# Mutating an antibody Fv against formate dehydrogenase subunit delta

The target was formate dehydrogenase subunit delta from Alteromonadales.

Target sequence: MSGTQIKNLVSMLNQIANNNNYKKTDEETAKIVANHLQKFWAVSMRNKMTQYLAEDGPELTNVSKLALAQLK

Starting Fv, numbered sequentially along each chain: VH: EVQLVQSGAEVKKPGESLKISCKGSGYSYTLYAIGWVRQMPGKGLEWMGIIIPELGVTRYSPSFQGQVTISADKSITTAYLQWSSLKASDTAMYYCARYSILRGQDTIHWGQGTLVTVSS VL: DIVMTQTPLSSPVTLGQPASISCRSSQSIKYSKNTYRLYWLQQRPGQPPRLLIYEVSNRASGVPDRFSGSGAGTDFTLKISRVEAEDVGVYYCMQRLRMPRTFGGGTKVEIK

Structures and outcomes alike came from computation, not from an assay.

## 1. Heavy V57I + light R101L

Heavy V57 grazed target Q51 and A54, while light R101 formed a salt bridge with target D56. The pair appeared detrimental to predicted binding, so the starting Fv remained the current lead. Heavy I57 packed against target T50 and A54, but light L101 made no steady contact. Losing the salt bridge probably outweighed the added packing.

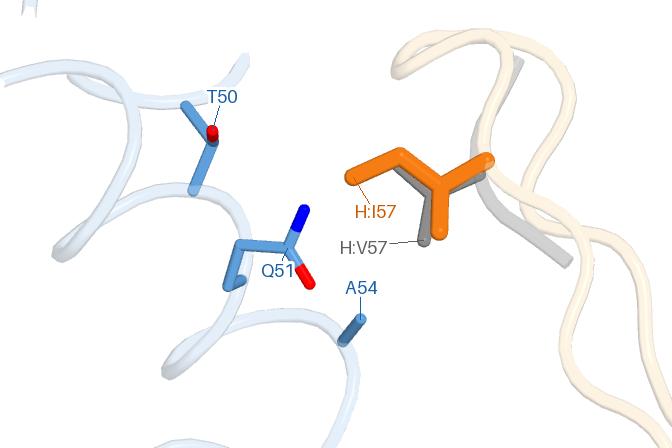
Heavy V57I (old side chain gray, new orange) beside target T50, Q51 and A54 (blue). The close-ups each come from a single predicted structure, whose polar contacts are dashed; the text counts only contacts that most of the models share.

## 2. Heavy L31M + heavy I50L

Heavy L31 rested on target K65 and A69, and heavy I50 brushed target A54. The mutant was notable for impairing modelled binding. Heavy M31 kept both partners, while heavy L50 had none. Methionine's flexibility may have carried a cost, but the contacts gave no clear explanation.

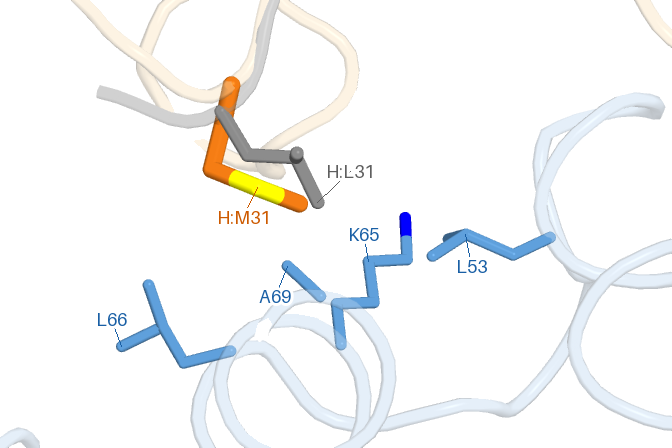
Heavy L31M with target L53, K65, L66 and A69.

## 3. Heavy L31Q + heavy E54L + heavy R59F

Heavy L31 lay against target K65 and A69, heavy E54 grazed A69, and heavy R59 met A54. Compared with the current lead, the mutant produced looser predicted binding. Heavy Q31 only brushed target L66, heavy L54 gained nothing, and heavy F59 moved to target E55. Polar glutamine may have been a poor substitute for leucine's hydrophobic packing.

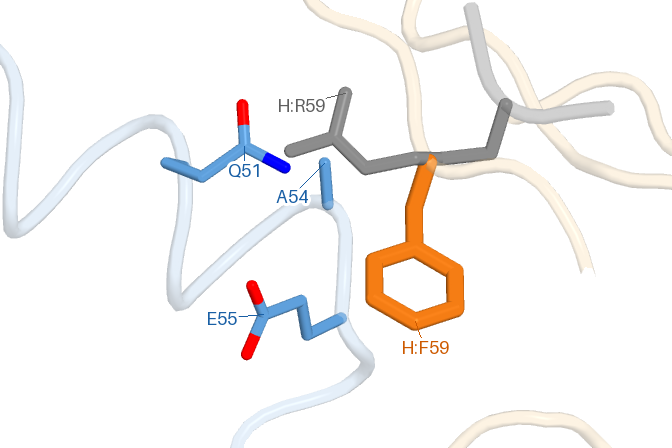
Heavy R59F with target Q51, A54 and E55.

## 4. Heavy L31I + light Y31L

Heavy L31 touched target K65 and A69, and light Y31 sat on target P58. These mutations appeared inconsequential for computed binding and were not kept. Heavy I31 retained both contacts, and light L31 reached target P58 and E59, suggesting that branched hydrophobic residues could serve at both positions.

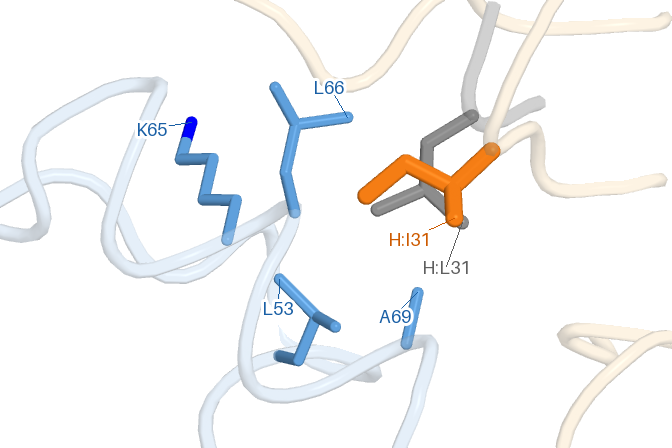
Heavy L31I with target L53, K65, L66 and A69.

## 5. Heavy I52L + light R101K

Heavy I52 contacted target A54, and light R101 paired with target D56. The mutant deserved attention because it improved predicted binding, becoming the current lead. Heavy L52 covered both L53 and A54 on the target helix, while light K101 traded the salt bridge for a hydrogen bond to the target E55 backbone. Either change could have supplied the gain.

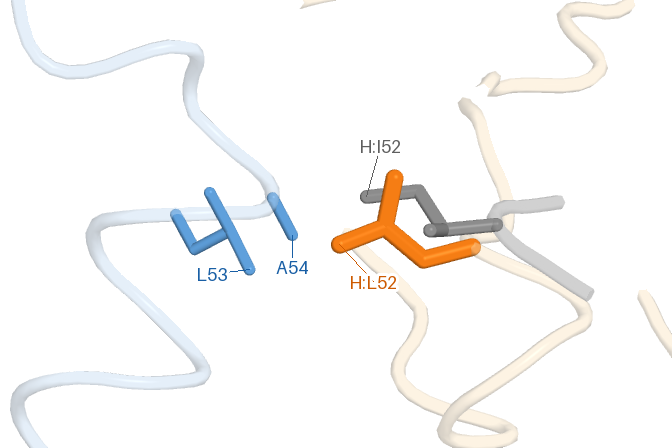
Heavy I52L with target L53 and A54.

## 6. Heavy R59L + light Y31F + light M99D

Heavy R59 now lay across target Q51, A54 and E55, hydrogen-bonding to Q51 and salt-bridging to E55. Light Y31 touched target P58, and light M99 target E55. Against the current lead, the mutant gave looser modelled binding. All three replacements still packed, but heavy L59 lost both polar bonds. That loss, or placing acidic light D99 beside target E55, probably hurt.

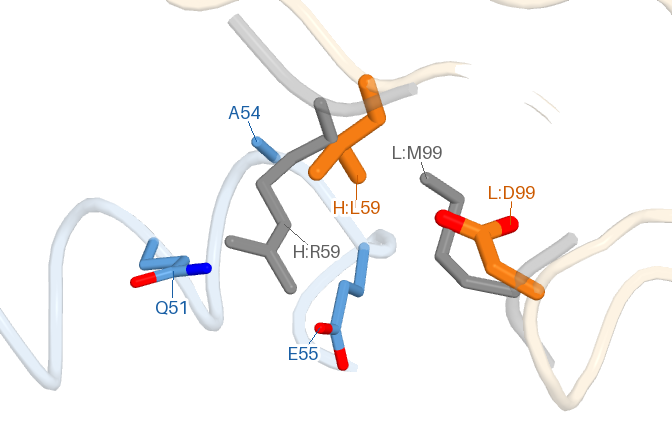
Heavy R59L + light M99D with target Q51, A54 and E55.

## 7. Heavy I50L + light M99G + light K101R

Heavy I50 met target A54, while light M99 packed against target E55 and light K101 bonded to its backbone. The combination appeared neutral for predicted binding and was set aside. Heavy L50 kept its contact, light G99 made a backbone hydrogen bond with target E55, and light R101 regained the bridge to target D56. These bonds may have offset the lost interactions.

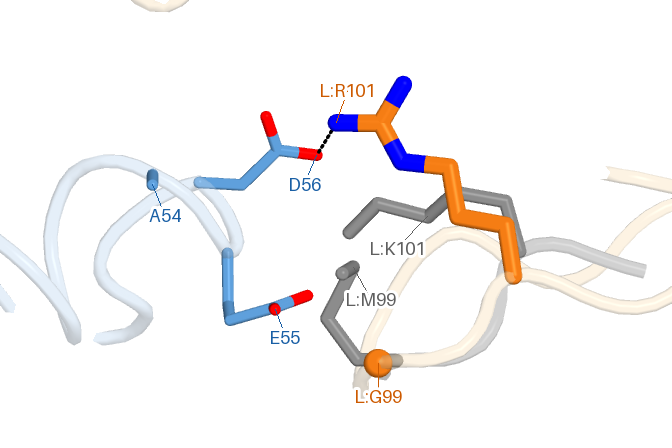
Light K101R + light M99G with target A54, E55 and D56.

## 8. Heavy G56S + heavy Y99F + heavy I101L

Heavy G56 and Y99 had no steady contacts. Heavy I101, in CDR-H3, packed against target L53 and D56 and made a backbone hydrogen bond with K65. The mutant merited a look for improving computed binding, and it became the current lead. Contacts at all three positions were unchanged and did not explain the gain; subtler fit or loop shape might have contributed.

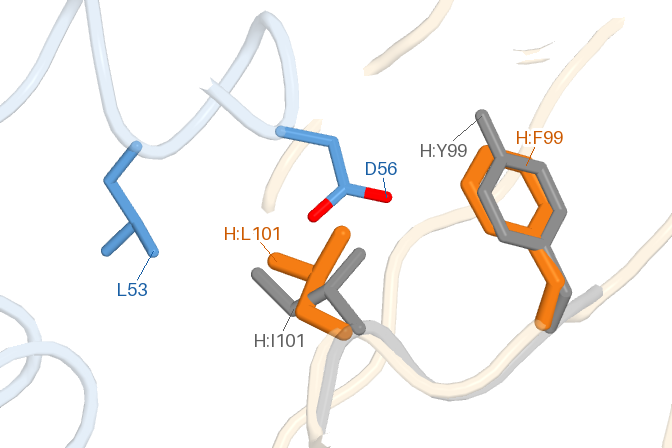
Heavy I101L + heavy Y99F with target L53 and D56.

## 9. Heavy R103F + light R37K + light R96K

Heavy R103 made a backbone hydrogen bond with target N62, and light R37 and R96 both salt-bridged to target D56. Relative to the current lead, predicted binding was far looser. Heavy F103 kept its bond and added packing. Light K37 kept its bridge but sat near positive target K65, while light K96 scarcely reached target D56. Lysine plausibly lacked arginine's reach and broad hydrogen-bonding head.

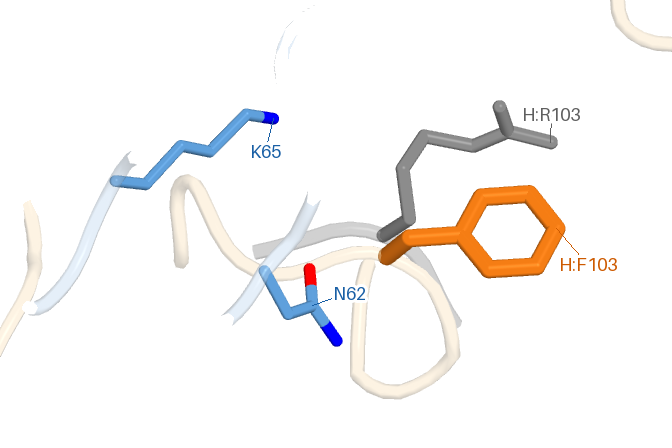
Heavy R103F with target N62 and K65.

## 10. Heavy L101W + light Y31W + light M99K

Heavy L101 engaged target L53, D56 and K65. Light Y31 touched target P58 and hydrogen-bonded to K65, and light M99 met target E55. The trio appeared severely detrimental to modelled binding. No reliable binding position emerged, so new contacts could not be assigned. The bulky tryptophans may have crowded the interface.

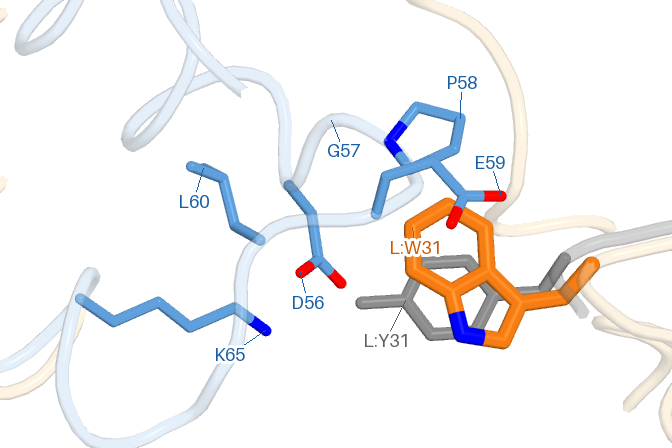
Light Y31W, laid onto the earlier design's pose, with target D56, G57, P58, E59, L60 and K65.

## 11. Heavy I50W + heavy L101P + light R96H

Heavy I50 grazed target A54, heavy L101 contacted target L53, D56 and K65, and light R96 bridged to target D56. This mutant was instructive because it greatly impaired predicted binding. Its placement on the target was uncertain. Tryptophan's bulk, proline's backbone constraints and histidine's shorter, mostly neutral side chain were all plausible causes.

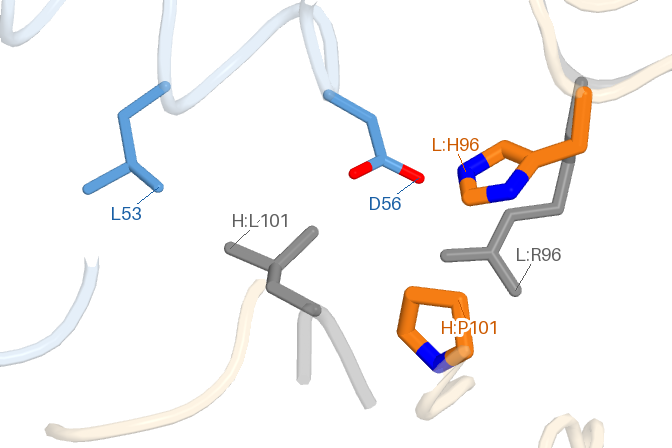
Heavy L101P + light R96H, laid onto the earlier design's pose, with target L53 and D56.

## 12. Heavy L55N + heavy L101Y + heavy L102Y

Heavy L55 covered target T50 and A69; heavy L101 engaged target L53, D56 and K65; and heavy L102 lay along target N62, K65 and L66. The mutant produced far looser computed binding than the current lead. Heavy N55 turned to target K72 and the L71 backbone. Heavy Y101 lost target D56 and the backbone bond, heavy Y102 lost target K65, and heavy L31 slid to target Q70. The helical surface seemed to prefer compact hydrophobic residues.

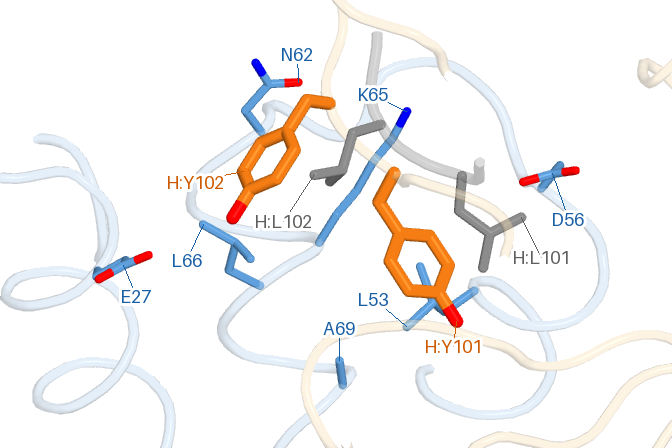
Heavy L101Y + heavy L102Y with target residues including L53, D56, N62, K65 and L66.

## 13. Heavy V57T + heavy R103E + heavy I108L

Heavy V57 rested on target Q51 and A54, heavy R103 had its backbone bond with target N62, and heavy I108 lacked steady contacts. The mutations appeared detrimental to predicted binding. Heavy T57 only skimmed its partners, and heavy L108 stayed clear. Heavy E103 added a salt bridge to target K65, but heavy L101 lost target D56. The new charge pair apparently could not repay the weakened packing.

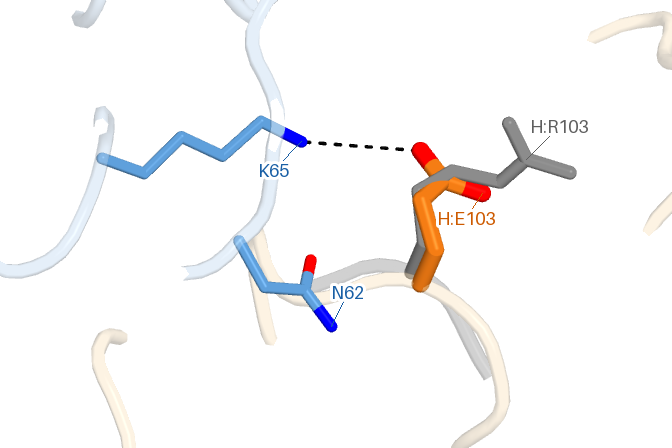
Heavy R103E with target N62 and K65.

## 14. Heavy R103K + light K33P + light K101M

Heavy R103 bonded with target N62, whereas neither light lysine touched the target steadily in the current lead. The mutant was of interest for weakening modelled binding. Heavy K103 added a hydrogen bond to the target L60 backbone, neither light replacement made steady contact, and heavy V57 lost target Q51. These contacts explained little, although removing positive charges may have reduced attraction to the target's acidic loop.

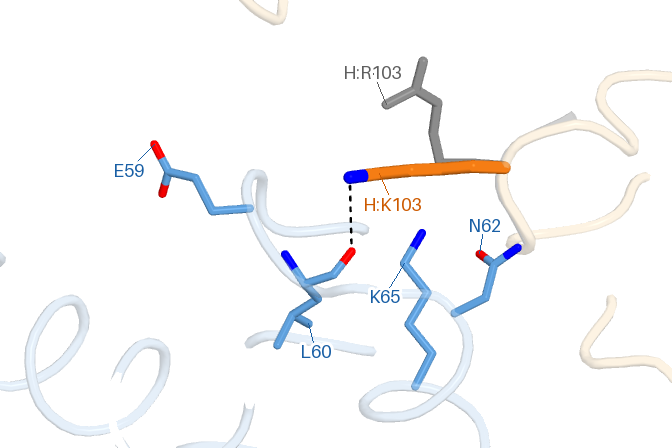
Heavy R103K with target E59, L60, N62 and K65.

## 15. Heavy A33L + heavy V57I + light V56A

Heavy A33 and light V56 had no steady contacts, and heavy V57 touched target Q51 and A54. The mutant produced tighter predicted binding than the current lead and replaced it. Heavy L33 reached target A54, and heavy I57 covered target T50 and A54, probably enclosing the small alanine more fully. Heavy V57I had also occurred in the weaker mutant 1, suggesting that its companions mattered.

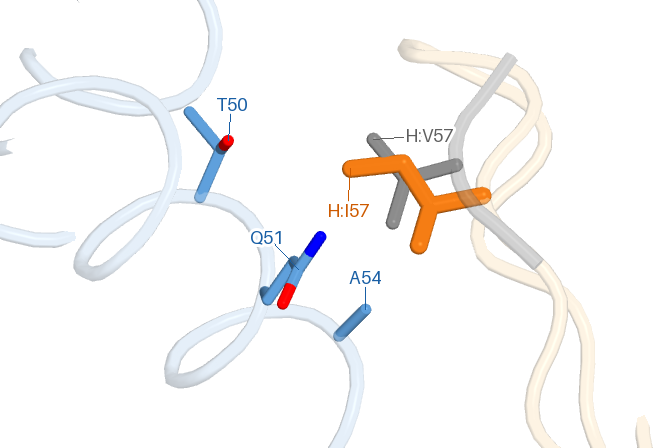
Heavy V57I with target T50, Q51 and A54.

## 16. Heavy E54N + heavy I57T + light K101M

Heavy E54 brushed target A69, heavy I57 covered target T50 and A54, and light K101 again bonded to the target E55 backbone. The set appeared strongly detrimental to computed binding. Heavy N54 settled against target A69, but heavy T57 lost target T50, light M101 lost contact, and light Y31 lost its hydrogen bonds to target L60 and K65. Both chains likely lost grip.

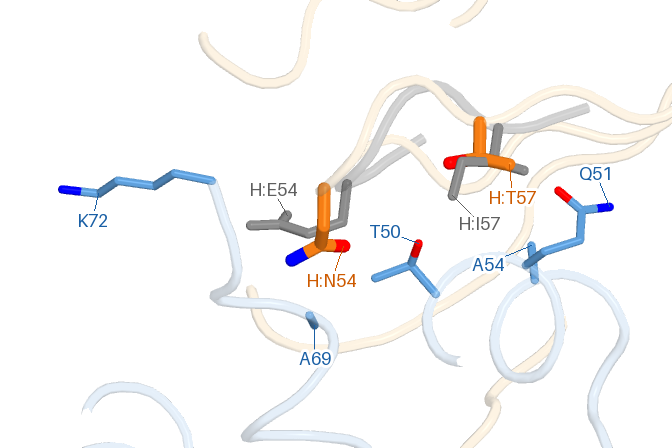
Heavy I57T + heavy E54N with target T50, Q51, A54, A69 and K72.

## 17. Heavy L31H + light S32Y + light R96F

Heavy L31 packed against target L53, K65 and A69, light S32 grazed target E59, and light R96 bridged to target D56. The mutant was noteworthy for sharply impairing predicted binding. The Fv shifted: heavy H31 met target M12, light Y32 rested on target E59, and light F96 only skimmed target N18. Removing a hydrophobic anchor and a charged one together probably dislodged it.

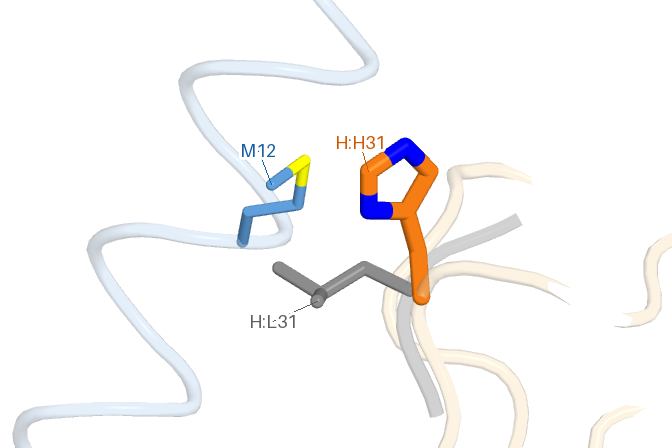
Heavy L31H with target M12, the old binder laid onto the new pose.

## The final design

Mutant 15 was the best overall, with a confidently modelled interface and far better predicted binding than the start. It carried heavy A33L + I52L + G56S + V57I + Y99F + I101L and light V56A + R101K.

Final Fv: VH: EVQLVQSGAEVKKPGESLKISCKGSGYSYTLYLIGWVRQMPGKGLEWMGIILPELSITRYSPSFQGQVTISADKSITTAYLQWSSLKASDTAMYYCARFSLLRGQDTIHWGQGTLVTVSS VL: DIVMTQTPLSSPVTLGQPASISCRSSQSIKYSKNTYRLYWLQQRPGQPPRLLIYEASNRASGVPDRFSGSGAGTDFTLKISRVEAEDVGVYYCMQRLRMPKTFGGGTKVEIK

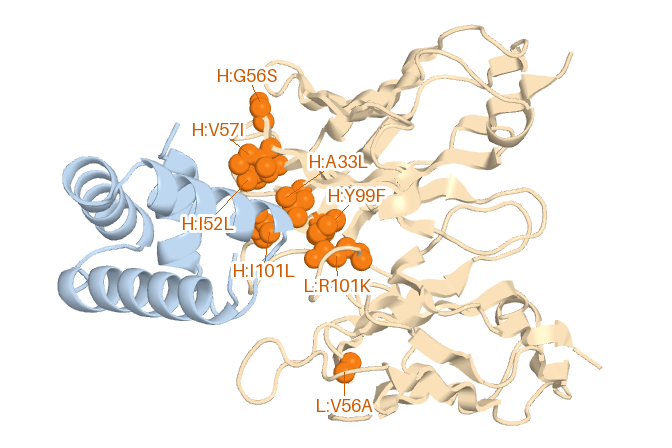
The final complex, with the target pale blue, the binder pale orange and side chains that differ from the start as orange spheres.

## What this target wanted from a binder

The predictions favored branched hydrophobic residues against target T50, L53, A54, K65, L66 and A69: leucine at heavy 31, 33, 52, 55, 101 and 102, and isoleucine at heavy 57. For acidic target E55 and D56, they favored arginine at heavy 59, light 37 and light 96, with lysine or arginine at light 101. Light Y31 on target P58 and CDR-H3 backbone bonds with target N62 and K65 added support.

Because mutations came in groups, individual blame remained an inference. The predictions disfavored mutants that replaced light R96, put aromatics or proline at heavy 101, made heavy 31, 55 or 57 polar, neutralized light 101, or set an acid beside target E55.